# Fitting a minibinder to a DUF721 protein

The starting design is an 84-residue minibinder that lays a β-sheet against the helical N-terminal region of its target, a DUF721 domain-containing protein from Candidatus Uhrbacteria. All structures and binding outcomes described here come from computation, and none has been measured.

Target sequence: MALSSIKSLLTRALTQHGIAGGVEAAQAIAAMEEEIEKRWGEDGRRGITVKYFKNGAIAVSCTSSVWAQEIQLKGKEILEAVRENLGNKVEIERVRFVA

Starting binder sequence: DDESIAFLESADEDADLEILSMRLVMYADGIFTFEMDIRIRDGDEEMTLRFLVAVRVDENGRPVIKRLALIYADGGRYYVILEN

The two are predicted to dock like this:
């Protein structure tokens, strides 16, 4: 099977399957980025990188333990704000720390 | 895994692909990266393989595959099948 054939077959399968979960993930990530900027401005955006959304978790990477502690202390408030931003239509359960 | 790659190379262009699972690994710069378990049936042969698939959504809402890699059984190695 030529490489173009698998691309076409998978594209058709993706079209039929849909990527709705991906759209919600993009919305959750954008809302989290907005909330970080609202709370801590450019400094927060540099110190906290929103990496991905998966299975109800927003994954973040922090440049220092100080930023990680800020997220741990305020995580519940931040997630509540993110949920409200999205009209409470996206299930967001927790923040996950990643490298 | 040479066996998985050989299967993909020999499979018919009308092989059946079924997405069994799809997990977002990354979203950045308009590109969604999914980890997928895909069942591929080619005649009497069938394999379930794990892929890393980078997708952009075009202006018509259609998925456009930008990168496709096979994830080896150990989960730590990749074989890049295509990259646009």
């Amino acid at each position: 099977m030529a490489l173009s054939s698998i691309k076409s077959l998978l594209t058709r399968a993706l079209t039929q399957h849909g990527i709705a979960g991906g759209v919600e993930a993009a919305q959750a990530i954008a809302a989290m980025e907005e909330e970080i900027e609202k709370r801590w401005g450019e400094d927060g955006r540099r110190g906290i990188t929103v990496k991905y959304f998966k299975n109800g978790a927003i994954a973040v990477s922090c440049t220092s333990s100080v930023w990680a502690q800020e997220i741990q202390l305020k995580g519940k408030e931040i997630l509540e704000a993110v949920r409200e931003n999205l009209g409470n239509k996206v299930e967001i359960e927790r923040v996950r720390f990643v490298a | 895994d040479d066996e998985s790659i050989a299967f993909l190379e020999s499979a018919d262009e009308d092989a059946d692909l079924e997405i069994l699972s799809m997990r977002l690994v990354m979203y950045a710069d308009g590109i969604f990266t999914f980890e997928m378990d895909i069942r591929i049936r080619d005649g009497d042969e069938e394999m379930t393989l794990r892929f890393l698939v980078a997708v952009r959504v075009d202006e018509n809402g259609r998925p456009v595959i930008k990168r496709l890699a096979l994830i080896y059984a150990d989960g730590g190695r990749y074989y890049v099948i295509l990259e646009n």

The interface is largely hydrophobic. Binder L17, I19, M36, I38, F51 and I65 gather around a helical surface that includes target I6, L9, L10 and L14. Further along, binder L24, Y27, F32 and F34 cover the stretch from target I19 to I29. Near the chain ends, binder E9 and A11 form backbone hydrogen bonds with target M1. Substitutions are always in the binder, and each mutant is compared with the current lead, the best design up to that point.

## The sheet against the target's helices

The first mutant combines L17Q, L24F, M36F and A69F. In the starting binder, L17 touches target L9, L24 touches target A25 and M36 touches target L14, while A69 has no lasting contact. Against the starting design, predicted binding favors the mutant by a wide margin, and it becomes the current lead.

Binder Q17 now hydrogen-bonds to target S5 and lies against target I6. The F24 ring covers target G21, G22 and A25, plausibly because such small residues leave room for an aromatic face close to the helix. Binder F36 spans target L10 and L14, while F69 still has no steady partner. All four substitutions carry forward, though none can be credited alone.

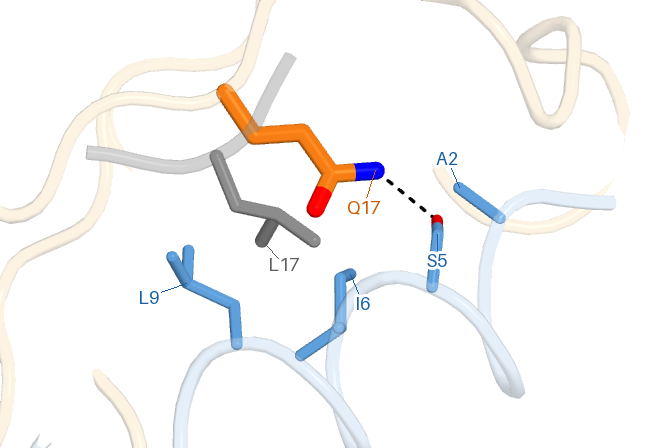
L17Q near target A2, S5, I6 and L9, with the old binder laid onto the new pose; the old side chain is gray, the new one orange and the target's residues blue. In every panel, a dashed line is a polar contact in that particular model; the text goes by what most predictions agree on, which may be fewer bonds.

F32N changes a residue on the binder's second strand that rests on target I19 and G22. After this substitution, predicted affinity is lower, and the current lead stays. N32 reaches only target G22. A short, polar amide is probably a poor cover for the hydrophobic side chain of target I19.

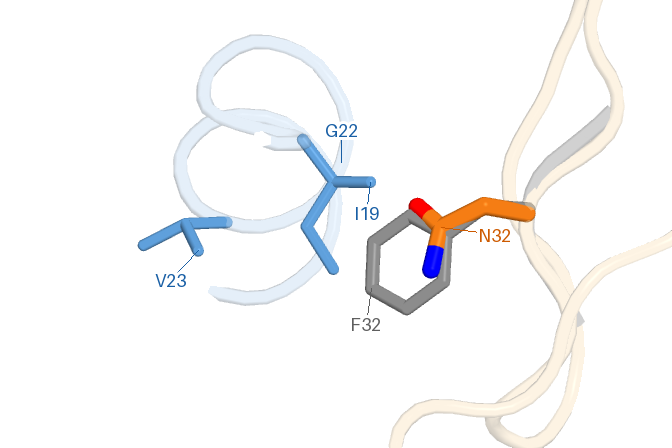
F32N beside target I19, G22 and V23.

The next mutant pairs F32M with V57I. Both original residues touch target I19, and F32 also meets target G22. Once the pair is introduced, the modelled interaction strengthens, and this mutant becomes the current lead.

Binder M32 keeps the phenylalanine's partners and adds target V23, while I57 stays on target I19. Elsewhere, binder F24 gains target F53, and binder V55 loses target L14. Flexible, nonpolar methionine may follow this surface better than a rigid ring, although the larger residue at position 57 could also be responsible.

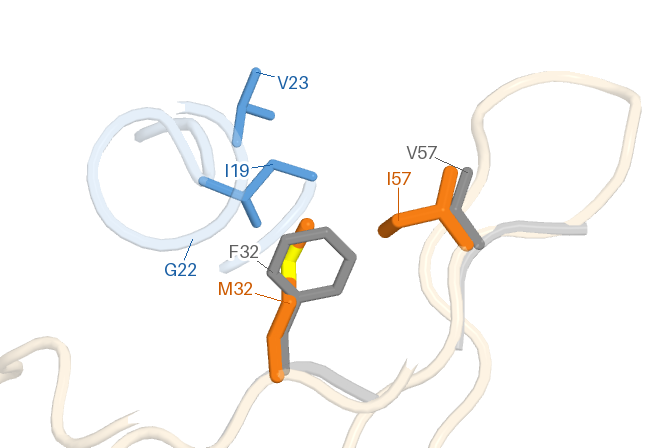
F32M and V57I with target I19, G22 and V23.

## The loop and the first strand

A11Q alters a binder loop residue whose backbone hydrogen-bonds to that of target A2. The computed consequence for complex formation is negligible, so the current lead keeps alanine. Q11 makes backbone bonds with target M1 and A2. Because this contact runs through the main chain, the side chain may matter little.

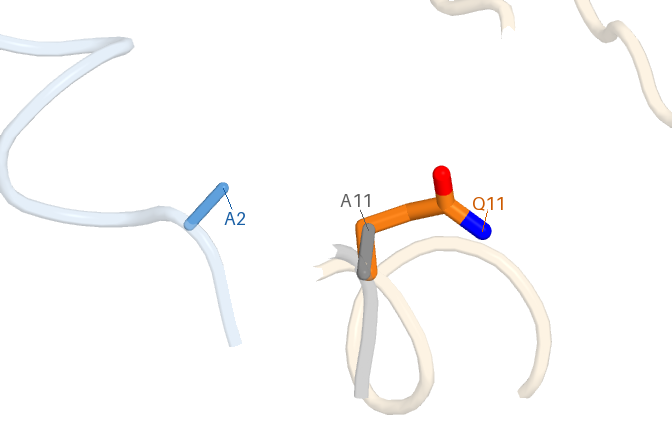
A11Q next to target A2.

E13D shortens an acidic loop residue that touches target M1 and hydrogen-bonds to target S4. With E13D, the binder is predicted to hold the target about as tightly, and the substitution is not kept. D13 only grazes target M1, A2, S4 and S5. The lost bond seems to be worth little, perhaps because water can satisfy the same groups.

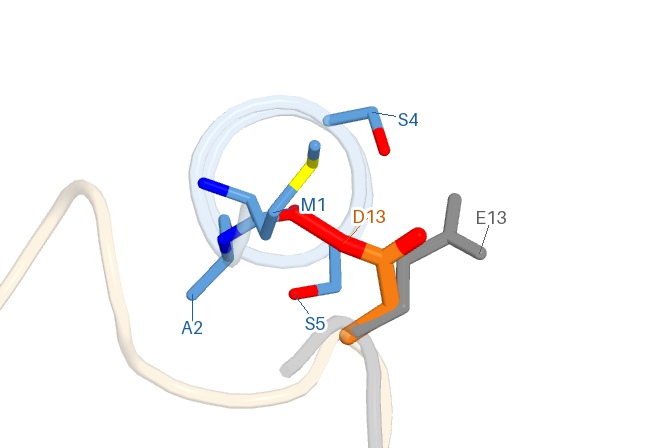
E13D among target M1, A2, S4 and S5.

Q17L and F24L together restore two starting leucines. In the current lead, Q17 bonds to target S5 and touches target I6, while F24 covers target G21, G22, A25 and F53. In predicted binding, the advantage goes heavily to the current lead.

Binder L17 touches target S5, I6 and L9, but its side chain cannot hydrogen-bond, and L24 retains only target G21. Binder M32 and F34 also lose target I19, and new contacts from binder M22 and R23 evidently do not compensate. The Q17 and F24 pair therefore matters, though its members' shares remain unresolved.

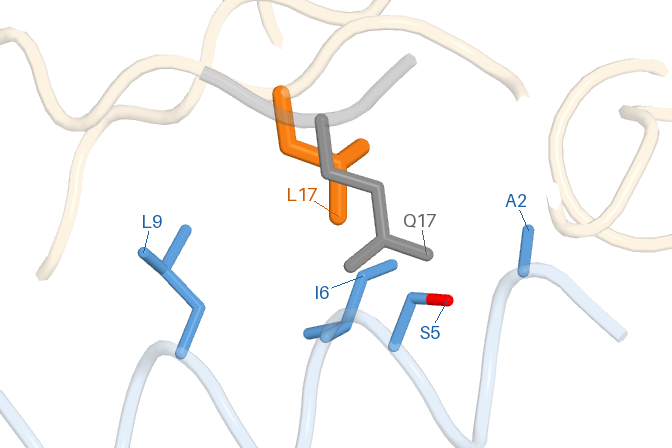
Q17L with target A2, S5, I6 and L9.

Another mutant carries A11V, Q17L, Y27A and I81L. Beforehand, binder A11 bonds to target A2, Q17 bonds to target S5, and I81 touches target L3. Binder Y27 lies across target A25, A26 and I29 and shares a backbone hydrogen bond with target F53. After these substitutions, expected affinity is much lower, and none is retained.

The complex cannot be modelled reliably, so its new contacts are unknown. Removing the Y27 ring and the Q17 amide is a plausible cause, but the substitutions cannot be separated.

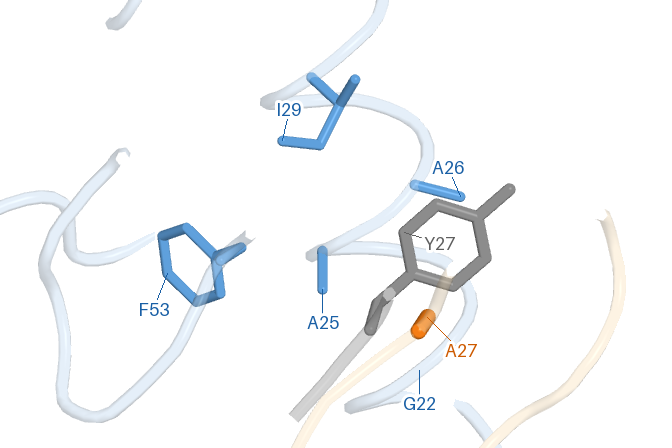
Y27A, with the mutant laid onto the earlier design's pose, near target G22, A25, A26, I29 and F53.

## The hydrophobic center and its borders

I38V trims a second-strand residue that sits against target L9 and L10. Once it is introduced, the computed interaction strengthens, and the mutant becomes the current lead.

V38 itself only brushes target I6, L9 and L10, but contacts appear elsewhere: binder L8 with target L3, binder I19 with target L10, and binder V55 with target L14. Valine keeps the β-branched, nonpolar character that suits a strand, and its smaller size may let the surrounding surfaces settle together.

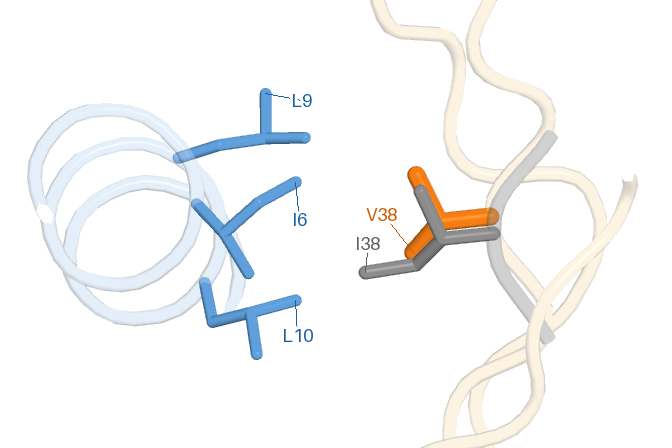
I38V facing target I6, L9 and L10.

Q17Y, V53G, I57W and P63Y come as a group. In the current lead, Q17 meets target S5 and I6, V53 skims target L10 and L14, I57 touches target I19, and P63 rests on target L14 and T15. The predicted effect on complex formation is a large loss, and the group is dropped.

Binder Y17 trades target S5 and I6 for target M1, L9 and a backbone hydrogen bond with target R12. G53 hardly reaches target L10, W57 stays on target I19, and Y63 hydrogen-bonds to target T11. Meanwhile, binder L8, A11 and I19 lose target L3, A2 and L10, respectively. The added rings may displace the target, and glycine may destabilize the strand.

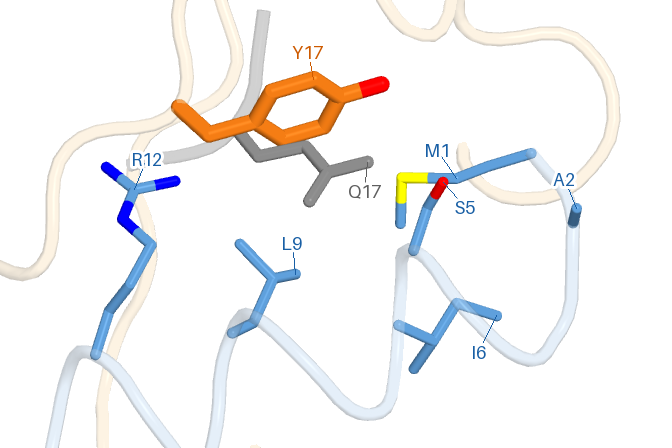
Q17Y with target M1, A2, S5, I6, L9 and R12.

The next combination is A11Y, E13W, F24S and A28Y. Binder A11 and E13 hydrogen-bond to target A2, S4 and S5 between them, F24 covers the patch around target G22, and A28 touches target Y52. With these substitutions, the binder is expected to bind far less tightly, so the current lead stands.

No dependable arrangement of the chains emerges. Serine probably leaves the patch under F24 uncovered, though crowding by the new aromatic residues could matter as well.

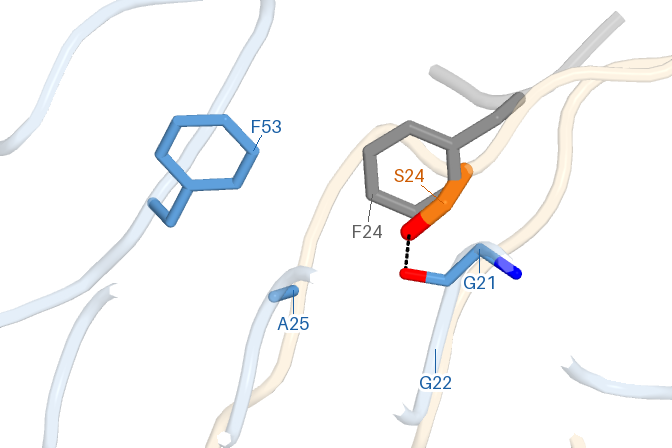
F24S beside target G21, G22, A25 and F53.

V38R replaces the valine that lightly contacts target I6, L9 and L10. Compared with the current lead, the mutant is at a large predicted disadvantage, and valine stays.

R38 lies against target I6. Some contacts form elsewhere, but binder L8 loses target L3, A11 loses its bond to target A2, and Q17 no longer nestles against target S5. A long, charged side chain is probably costly in this nonpolar setting. Together with I38V, this suggests a preference for a compact hydrophobic residue.

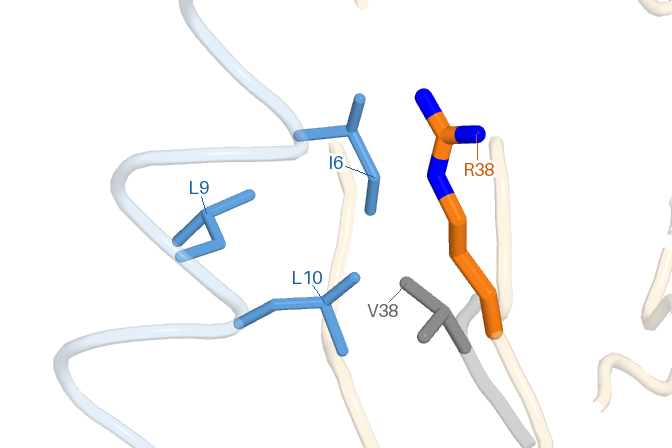
V38R facing target I6, L9 and L10.

## The outer strands and the target's N-terminus

V80L changes a fifth-strand residue with no persistent target contact. After V80L, modelled affinity is about the same, and the current lead is unchanged. L80 also lacks a steady partner, which probably explains the tie. Binder E13 gains contacts near the target's N-terminus while binder L8 loses target L3, with no evident net effect.

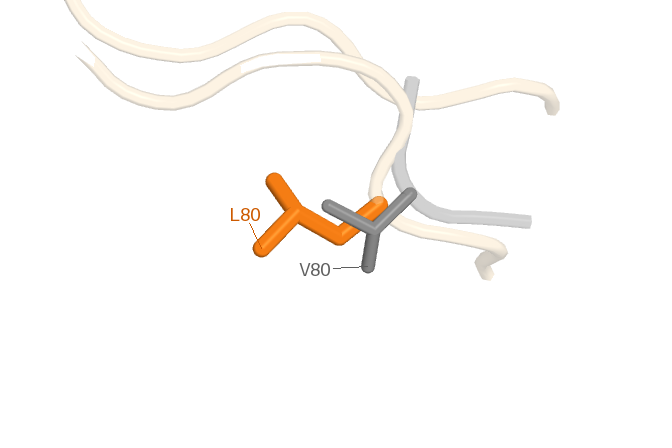
V80L, with no target residue close enough to be drawn.

L8M, E9M, Y27F and F34L are tried together. Binder L8 touches target L3, E9 grazes target M1, Y27 engages target A25, A26, I29 and F53, and F34 bridges target L14 and I19. Once these substitutions are introduced, the predicted interaction weakens sharply, and none carries forward.

F27 preserves the tyrosine's contacts, which points toward the other changes. Binder L34 no longer reaches target I19, M8 shifts to target A2 and I6, and M9 rests on target M1. Binder M22, M32 and F36 also lose contacts. Thinner packing around position 34, a rearranged N-terminus, or both could account for the result.

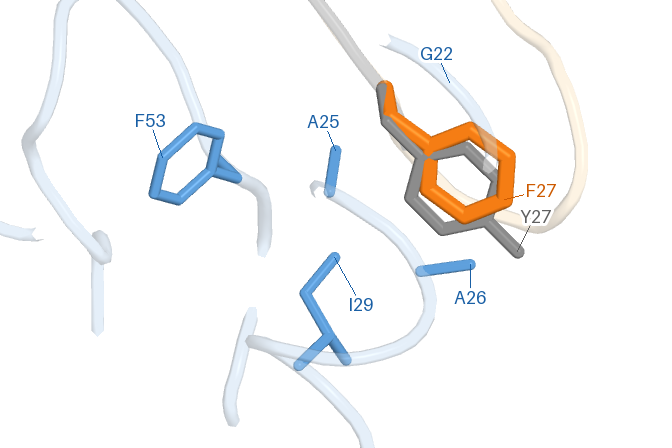
Y27F with target G22, A25, A26, I29 and F53.

V25I enlarges a first-strand residue at the fringe of target K54 and N55. It makes essentially no difference to computed complex formation and is not adopted. I25 remains only loosely in touch with target F53, K54 and N55, so the extra carbon probably buries little surface.

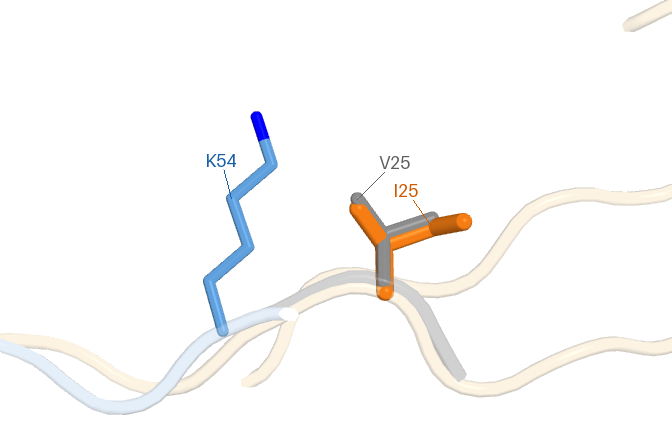
V25I near target K54.

E13D returns alongside I19V. In the current lead, E13 hydrogen-bonds to target S4 and has a backbone bond with target S5, while binder I19 contacts target L9 and L10. With both substitutions, the binder is predicted to bind about as tightly, and the current lead remains.

D13 now touches target M1, and V19 keeps only target L9. Contacts are lost without an apparent penalty, so they do not explain this outcome.

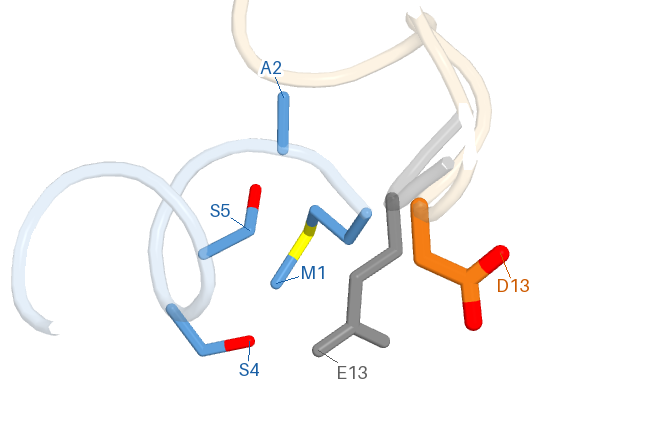
E13D, from the mutant that also carries I19V, near target M1, A2, S4 and S5.

F24D and I65Q alter separate patches. Binder F24 lies over target G21, G22, A25 and F53, whereas I65 only skirts target K7, L10, T11 and L14. Predicted binding strongly favors the current lead over this mutant.

The mutant's placement is too uncertain to assign contacts. Aspartate would put a charge on a surface with nothing to balance it. I65Q may contribute, but every mutant that gives up F24, whether for leucine, serine or aspartate, fares much worse, always with other substitutions present.

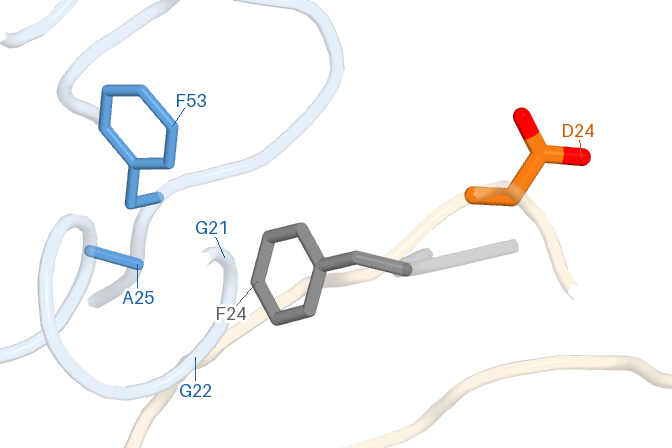
F24D, with the mutant laid onto the earlier design's pose, beside target G21, G22, A25 and F53.

E13D is also paired with I81L, changing the glutamate that bonds to target S4 and S5 and the isoleucine that touches target L3. After these substitutions, expected affinity is about the same, and neither is kept. D13 retains the backbone bond with target S5, and L81 still meets target L3, although binder L8 no longer does. Leucine seems an adequate hydrophobic stand-in here.

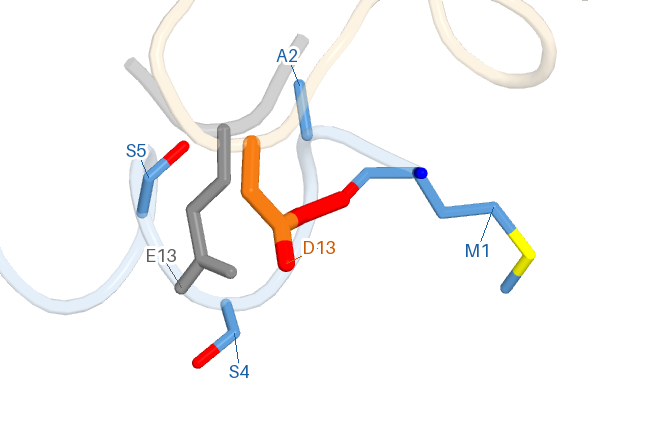
E13D, from the mutant that also carries I81L, near target M1, A2, S4 and S5.

## The whole interface

The best design overall carries L17Q, L24F, F32M, M36F, I38V, V57I and A69F. Its predicted binding is far better than that of the starting design, and its interface is modelled with confidence.

Final binder sequence: DDESIAFLESADEDADQEILSMRFVMYADGIMTFEFDVRIRDGDEEMTLRFLVAVRIDENGRPVIKRLFLIYADGGRYYVILEN

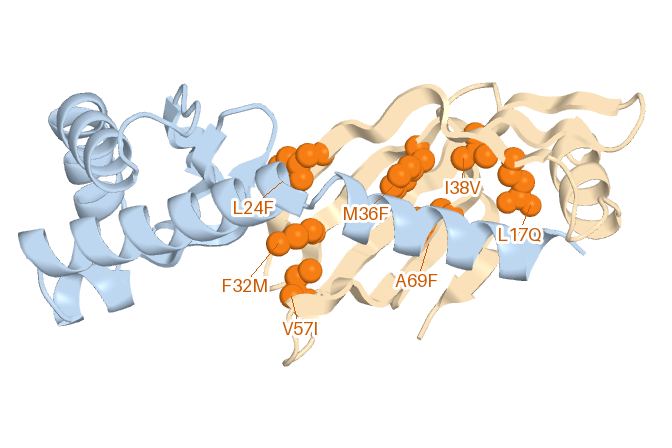
The whole final complex, with the target pale blue, the binder pale orange and the side chains that differ from the start as orange spheres.

The predictions favor a hydrophobic sheet whose side chains are sized to the target's helices. Against target I6, L9, L10 and L14, the clearest preference is a compact valine at binder position 38, beside the larger F36. Around target I19, G22 and V23, the favored binder has nonpolar M32, F34 and I57. It also places an aromatic ring at 24 over the target's glycine-rich patch, and a hydrogen-bonding glutamine at 17 beside target S5. Binder position 27 offers a ring to target A25, A26 and I29 and its backbone to target F53. Most of these preferences rest on combined substitutions, so they are less certain than the one at 38.

Binder positions 13, 19, 25, 80 and 81 tolerate the conservative changes tried, and 11 accepts glutamine, all without predicted gain. The predictions argue against a long, charged residue at 38 and a short, polar one at 32. More tentatively, they discourage removing the rings at 24, 27 and 34 or crowding the interface with several new bulky residues at positions such as 17, 57 and 63.